# A Minibinder for a Phage DNA Packaging-like Protein

The surface our binder covers is mostly helical, a stretch of leucines and other nonpolar side chains bordered by charged ones. It belongs to a phage DNA packaging-like protein from Pseudomonadota.

The target sequence, possibly a single domain: MAALLTLDEAKLHCRIDHDDEDSLLGAMIDAAAASVGDFINAPAPLDDTAPAPVKAAALLLVGDLYANREALVERPLSKNPTFERLLNPYRVYA

The starting binder: SEFLIRKLRRLIDRAKAYVEGYLDPESGEMLMHVVNFLYRELDEAKAIKDPAEKREDLMNLISFAEIALRVARNGAEGEEAKANN

The predicted pose of the binder on its target:
């Protein structure tokens, strides 16, 4: 099963050129995938077969988490209504 | 409201320019979906009649676009560095 986002993809878009934060970044990738999956009510863990906009949402979320890793922020991407609108078309409804 | 619209458009235009330069087609396609989404949301925000609602929507869009621009710029610069090696 191939991951929704790879460590290399996350590093590229966070401009990370070292391995010192691999564990932290891996945790952020996992958190982002879970958050997006929960929002769209995915029936299974997201993987590399996810639609491109879903992958992009997760990448933006990782980028936001990494940029804010040392600060408490009031306006995280995950609470931005625009982020929800990007994902709305992919939500699974019962 | 005209100031926020111009600011948002500039952010999206800048993100688009970075994404169009990507060497990796998959990354380019993925982020271009976000760019196109933002252009559509900008157009919808311009049509909002209630001034307070319009301002709030534009502020949320600008915050999102700033994150998108940073991610897009980082990717473009990272690809350029790898291509020059």
């Amino acid at each position: 099963m191939a991951a929704l986002l790879t460590l290399d993809e996350a590093k590229l878009h966070c401009r990370i050129d070292h391995d010192d934060e691999d564990s932290l970044l891996g945790a952020m990738i996992d958190a982002a995938a879970a958050s997006v999956g929960d929002f769209i009510n995915a029936p299974a863990p997201l993987d590399d077969t996810a639609p491109a906009p879903v992958k992009a949402a997760a990448l933006l979320l990782v980028g936001d988490l990494y940029a804010n890793r040392e600060a408490l922020v009031e306006r995280p991407l995950s609470k931005n209504p625009t982020f929800e609108r990007l994902l709305n078309p992919y939500r699974v409804y019962a | 409201s005209e100031f926020l619209i111009r600011k948002l458009r500039r952010l999206i235009d800048r993100a688009k320019a970075y994404v169009e330069g990507y060497l990796d087609p998959e990354s380019g396609e993925m982020l271009m979906h976000v760019v196109n989404f933002l252009y559509r949301e900008l157009d919808e925000a311009k049509a909002i009649k209630d001034p307070a609602e319009k301002r709030e929507d534009l502020m949320n869009l600008i915050s999102f676009a700033e994150i998108a621009l940073r991610v897009a710029r980082n990717g473009a610069e990272g690809e350029e560095a790898k291509a020059n090696n």

The binder meets the target with its second and third helices. Each mutant is made from the working design, the best so far, and compared with it. Every structure and every effect on binding here is computed rather than measured.

## The charged border and the central patch

Do L23D, D57E and R73K leave predicted binding increased, decreased or unchanged? Essentially unchanged. Binder positions 23 and 73 have no steady target contact before or after, and Glu57 keeps aspartate's salt bridge to the target's Arg85. Either acid apparently reaches. We keep the starting design.

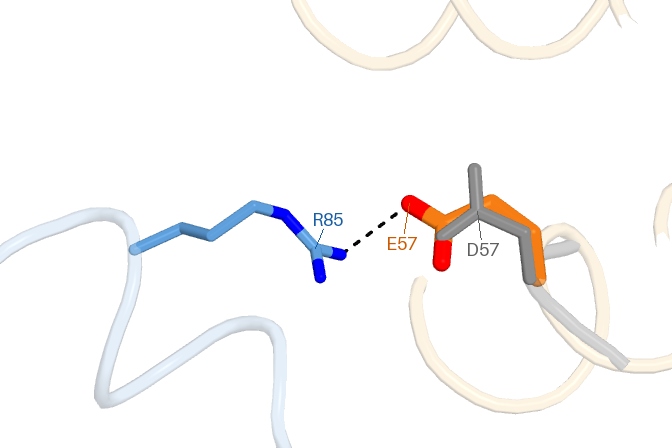
D57E is shown beside the target's Arg85, with the old side chain gray, the new one orange and the target blue. These views use one predicted model apiece and draw its polar contacts as dashes; the text goes by what most predictions agree on, which may be fewer bonds.

What happens if we go with V34W and N60S? Predicted binding gets much weaker. The binder's Val34 rests against target Leu60, while its Asn60 hydrogen-bonds to target Arg75 and Asn80. Tryptophan may be too bulky or serine too short, but the mutant has no reliable pose to inspect.

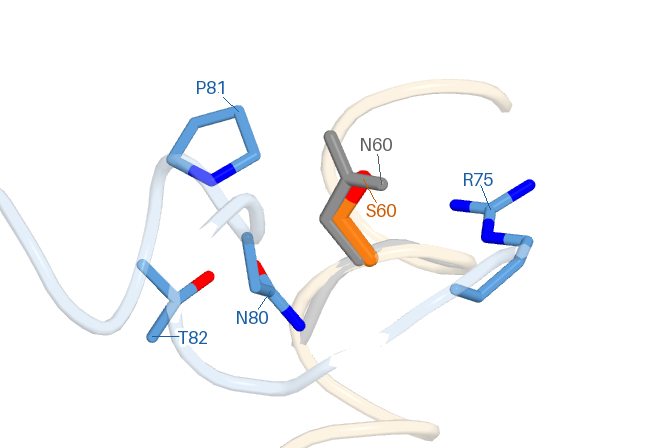
N60S is overlaid on the working design's pose near target Arg75, Asn80 and Pro81.

How would you describe the impact of M30V, F37E and N60Y? Strongly negative, by prediction, with no dependable placement. Originally, binder Met30 touches target Lys55 and Ala56, and binder Phe37 covers target Thr82, Arg85 and Leu86. A charge replacing that ring could be costly, though either accompanying mutation may contribute.

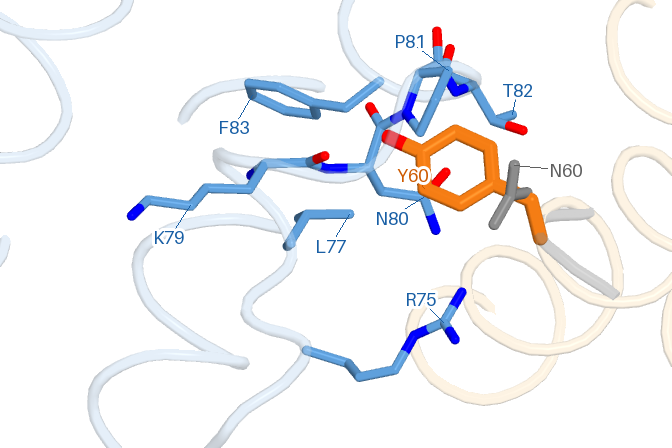
N60Y is overlaid on the working design's pose near target Arg75, Asn80 and Pro81.

Is the F64V, E77S mutant better, worse or the same? Far worse in the model, which cannot place it confidently. Binder Phe64 nestles among target Leu60, Leu77, Thr82 and Phe83, a space valine probably underfills. Serine also cannot reproduce binder Glu77's salt bridge to target Arg15.

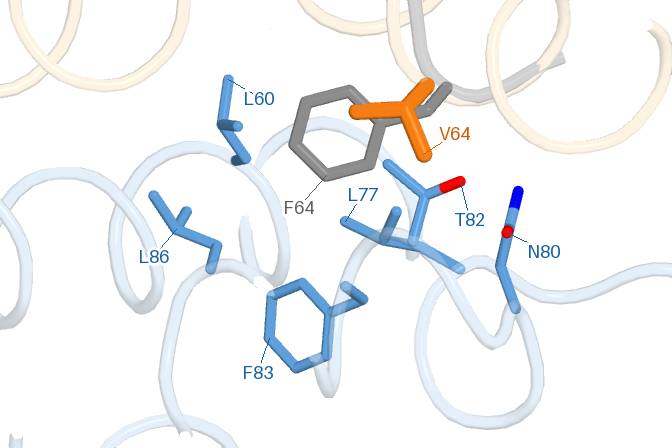
F64V is overlaid on the working design's pose among target Leu60, Leu77, Thr82 and Phe83.

## Polar contacts around the patch

How would you classify the effect of E41Q, R70V and E77Q? Predicted binding is greatly decreased. The glutamines trade salt bridges with target Arg85 and Arg15 for hydrogen bonds, and binder Val70 loses the bridge to target Asp64. Together, these charge pairs appear to matter.

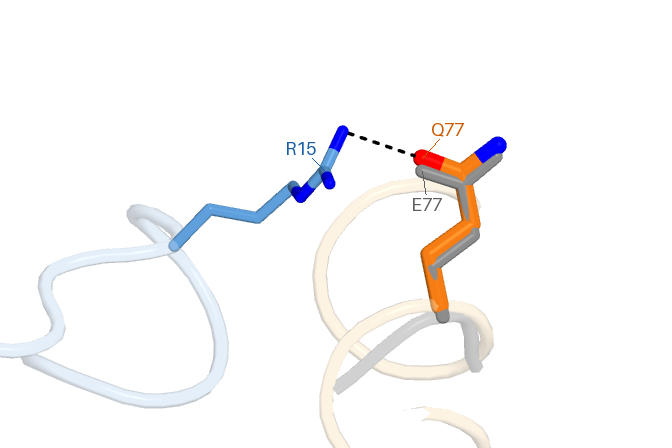
E77Q is shown beside the target's Arg15.

What happens with E41D, N60D and N74D? Modelled binding gets far weaker, and the pose is uncertain. The shorter binder Asp41 may struggle to reach target Arg85. Binder Asn74 hydrogen-bonds to the backbone of target His13, and aspartate removes a side-chain donor both there and at binder position 60.

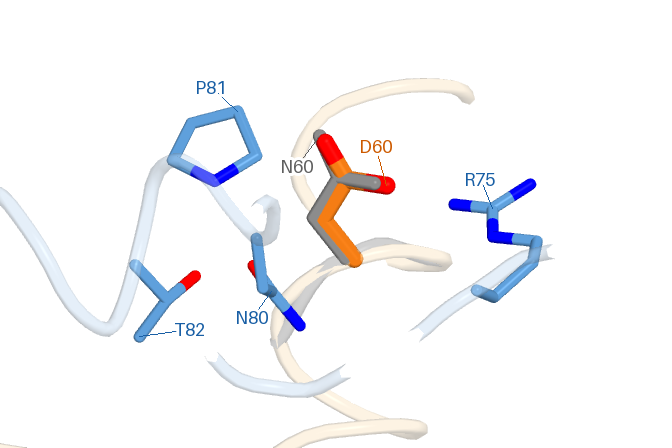
N60D is overlaid on the working design's pose near target Arg75, Asn80 and Pro81.

What impact would you expect from D57E and S63N? Negligible, the prediction says. Binder Glu57 again pairs with target Arg85. Binder position 63, which only grazed target Asn80, now leans on target Arg75, while binder Asn60 loses its hydrogen bond to that arginine. Gain and loss may cancel.

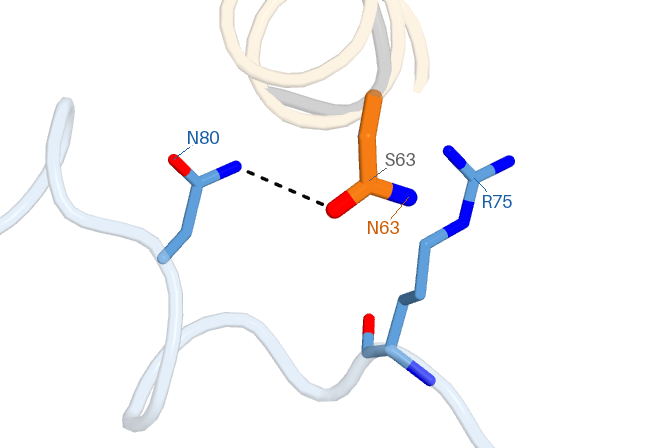
S63N is shown with the target's Arg75 and Asn80.

Can you tell me whether H33F, S63E and N74R make things better, worse or the same? Worse, as computed. Binder Glu63 gains a salt bridge to target Arg75, and other contacts form elsewhere. However, binder Phe33 keeps target Pro53 but loses Ala52, and binder Arg74 lies against target Cys14 and Arg15 without the hydrogen bond to His13. The losses seem to outweigh the gains.

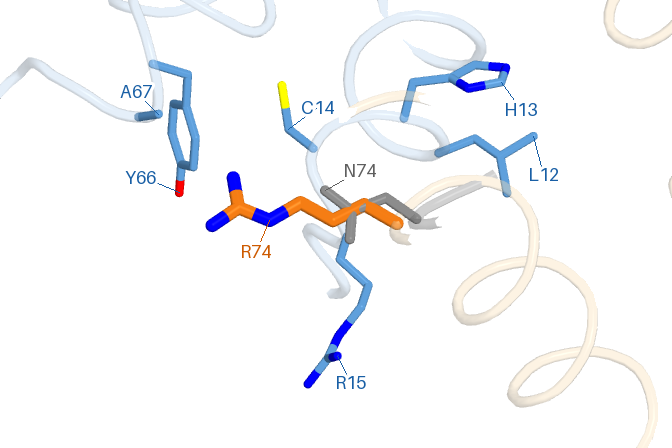
N74R is shown near the target's His13, Cys14 and Arg15.

## The nonpolar centre

Is binding increased, decreased or unchanged by E26D, E41K and F64H? Sharply decreased in the prediction, with no settled pose. Histidine brings polarity into the nonpolar centre, binder Lys41 would face the like-charged target Arg85, and binder Asp26 shortens the acid paired with target Lys55. Any of these could hurt.

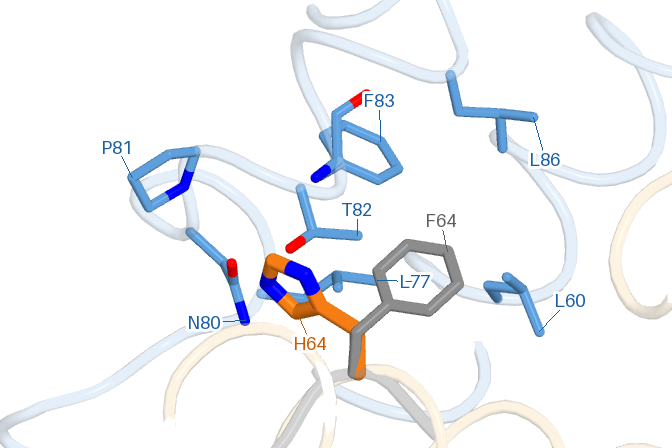
F64H is overlaid on the working design's pose among target Leu60, Leu77 and Phe83.

What if we go with F37W, F64Y and N74L? Expected binding gets much weaker, and no trustworthy pose emerges. Larger aromatics may crowd the two phenylalanine sites, tyrosine's hydroxyl may lack a partner, and leucine's side chain cannot hydrogen-bond to target His13.

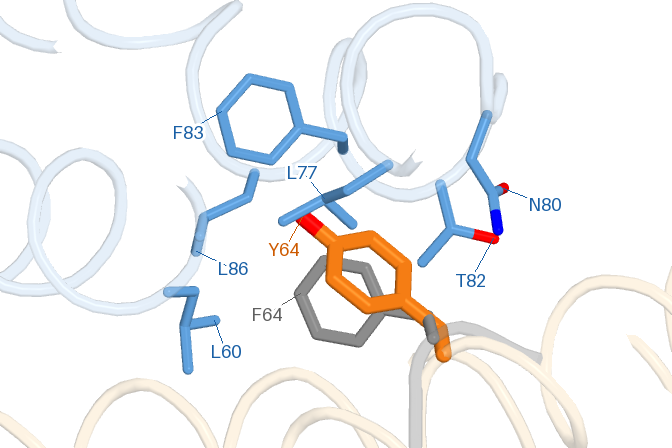
F64Y is overlaid on the working design's pose among target Leu60, Leu77 and Phe83.

How would you describe the impact of E2M, D50S and L61M? Positive, according to the model. Binder positions 2 and 50 make no steady target contact either way. Binder Met61 keeps leucine's packing against target Thr82 and adds a backbone hydrogen bond to it. A flexible side chain may let the helix settle better, though this mutant does not isolate it. All three mutations enter the working design.

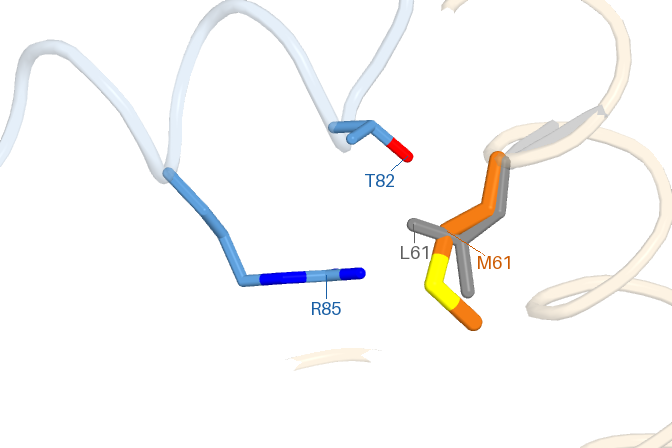
L61M is shown beside the target's Thr82 and Arg85.

Is the V71A, A72I mutant better, worse or the same? Better, by prediction. Binder Ala71 gives up packing against target His13, Leu59 and Leu60 but gains a backbone hydrogen bond to His13; binder Ile72 makes no steady contact. Binder Ala68 replaces Val34 against target Leu60, and binder Glu26 loses its bridge to target Lys55. This suggests a shift in seating, although the contacts do not clearly explain the gain. We carry both mutations forward.

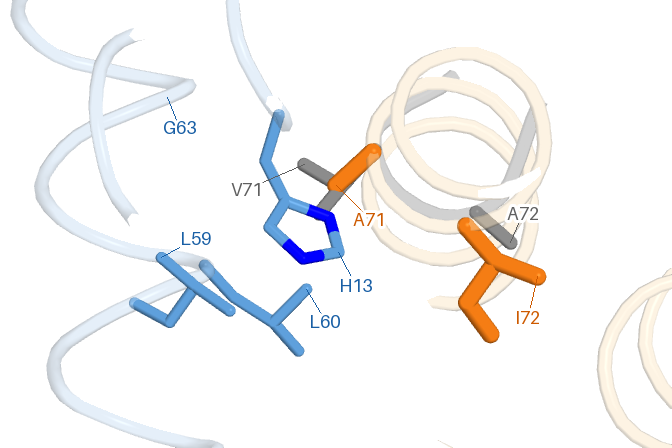
V71A and A72I are shown with the target's His13, Leu59 and Leu60.

## Along the two contact helices

How would you classify V34M, N60M and I67W? Predicted binding is greatly decreased, with no reliable placement. Binder Ile67 sits against target Leu77, where tryptophan may not fit. The methionines also lengthen binder position 34 and remove the binder's amide beside target Asn80 and Pro81.

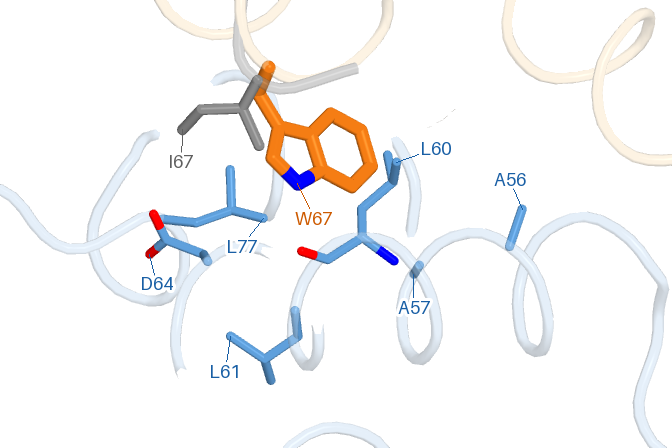
I67W is overlaid on the working design's pose near target Leu60, Asp64 and Leu77.

What happens with F37I, E41D and D57I? Computed binding gets far weaker, leaving the pose unresolved. All three original side chains meet target Arg85. Removing the ring, shortening one acid and eliminating the other probably leaves that arginine poorly accommodated.

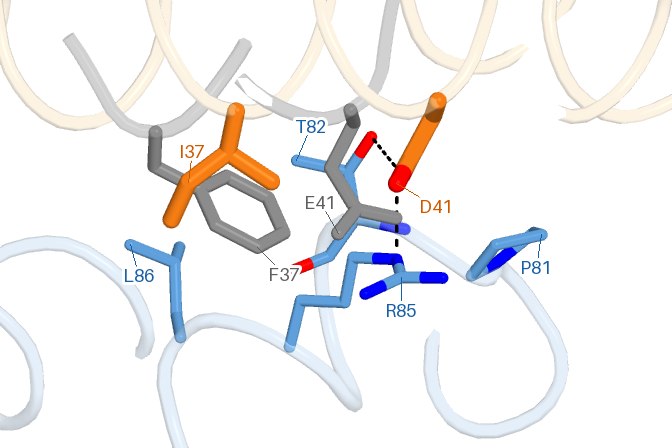
F37I and E41D are shown with the target's Thr82, Arg85 and Leu86.

What is the impact of F37S, G75L and G78I? Strongly negative in the model, again without a dependable pose. Serine offers little of binder Phe37's packing surface. The binder's glycines skim the target around Leu12, where bulky replacements may collide.

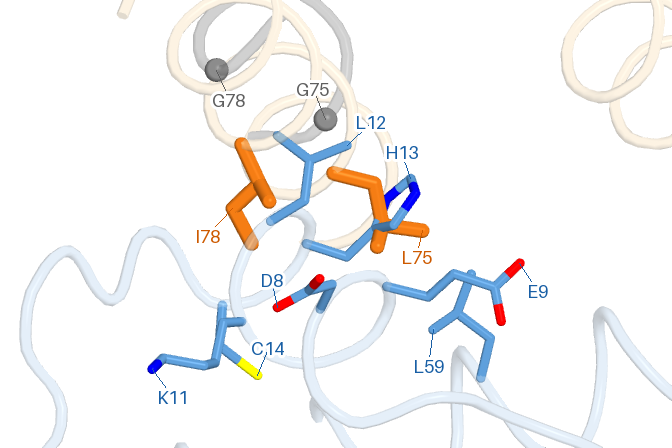
G75L and G78I are overlaid on the working design's pose near target Leu12 and His13.

Is the F37L, I67L, G78E mutant better, worse or the same? Far worse, as predicted. Binder Leu67 still touches target Leu77, and binder Glu78 gains a salt bridge to target Arg15. But binder Leu37 reaches only target Leu86, losing Thr82 and Arg85, and binder Met61 loses its backbone hydrogen bond. Being nonpolar may not be enough at position 37.

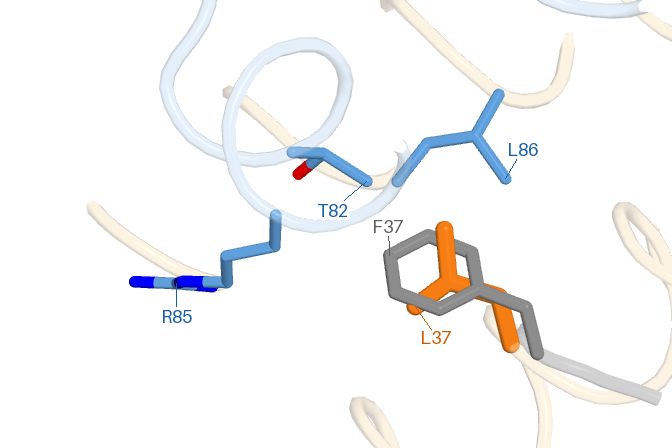
F37L is shown with the target's Thr82, Arg85 and Leu86.

Do M61Q and S63L increase binding, decrease it or leave it unchanged? The prediction is a large decrease, with an uncertain pose. Glutamine makes the binder's packing contact with target Thr82 polar, while leucine adds nonpolar bulk near target Asn80. Either could be a mismatch.

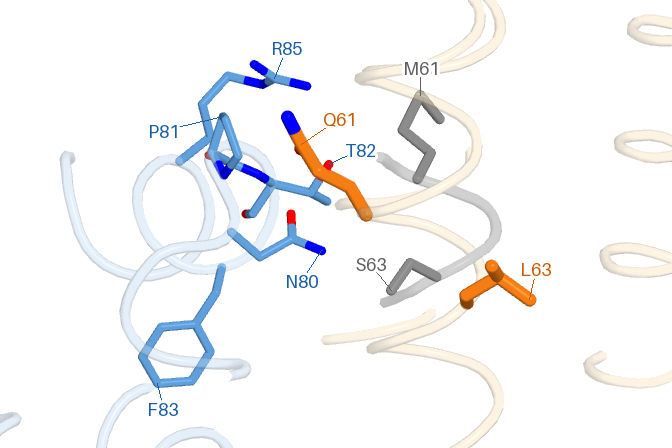
M61Q and S63L are overlaid on the working design's pose near target Asn80 and Thr82.

What happens if we go with F64M, R70Q and A71V? Predicted binding improves. Binder Met64 keeps target Leu77, Thr82 and Phe83 and exchanges Leu60 for Leu86, suggesting that a flexible nonpolar chain can replace the ring. Binder Val71 recovers its packing on target His13, Leu59 and Leu60 while keeping the backbone hydrogen bond, and binder Val34 regains target Leu60. Binder Arg70 was by now only brushing the target, so glutamine probably sacrifices little. We keep all three, without crediting any one alone.

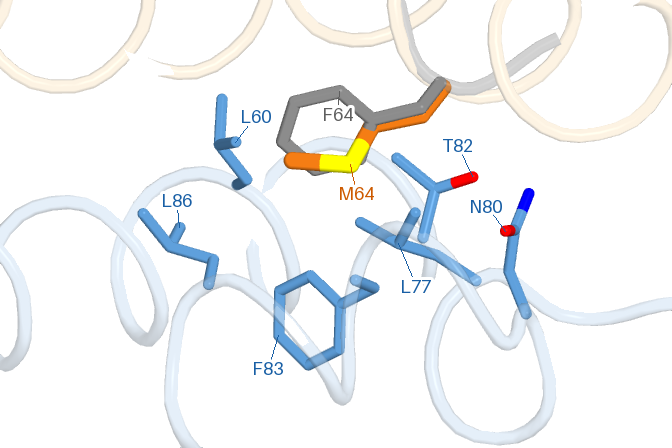
F64M is shown among the target's Leu60, Leu77, Thr82, Phe83 and Leu86.

## The whole interface

This working design is the best overall, predicted to bind far better than the start. It carries E2M, D50S, L61M, F64M, R70Q and A72I, with valine restored at position 71.

Its sequence: SMFLIRKLRRLIDRAKAYVEGYLDPESGEMLMHVVNFLYRELDEAKAIKSPAEKREDLMNMISMAEIALQVIRNGAEGEEAKANN

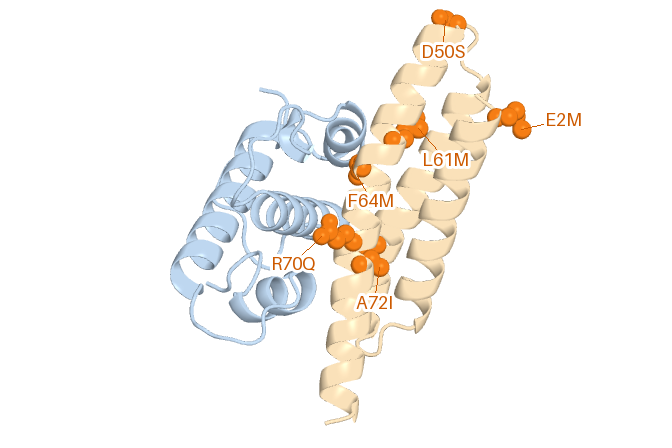
The final complex shows the target in pale blue and the binder in pale orange, with side chains that differ from the start as orange spheres.

So what does this target want? Because the mutations come in groups, single-position preferences are inferences. The predictions favor a fitted nonpolar centre: binder Phe37 across target Thr82, Arg85 and Leu86, methionines at binder positions 61 and 64 around target Thr82, and binder Val34, Ala68 and Val71 against target Leu60, flanked by the binder's Met30 and Ile67.

Around that centre, they favor glutamates at binder positions 41 and 77 for target Arg85 and Arg15, either acid at binder position 57, and asparagines at binder positions 60 and 74 for target Asn80 and His13. On the binder, they disfavor replacing Phe37, small or polar side chains at 64, tryptophan at 34 or 67, bulk in place of Gly75 and Gly78, and neutralizing or reversing the acids that face the target's arginines.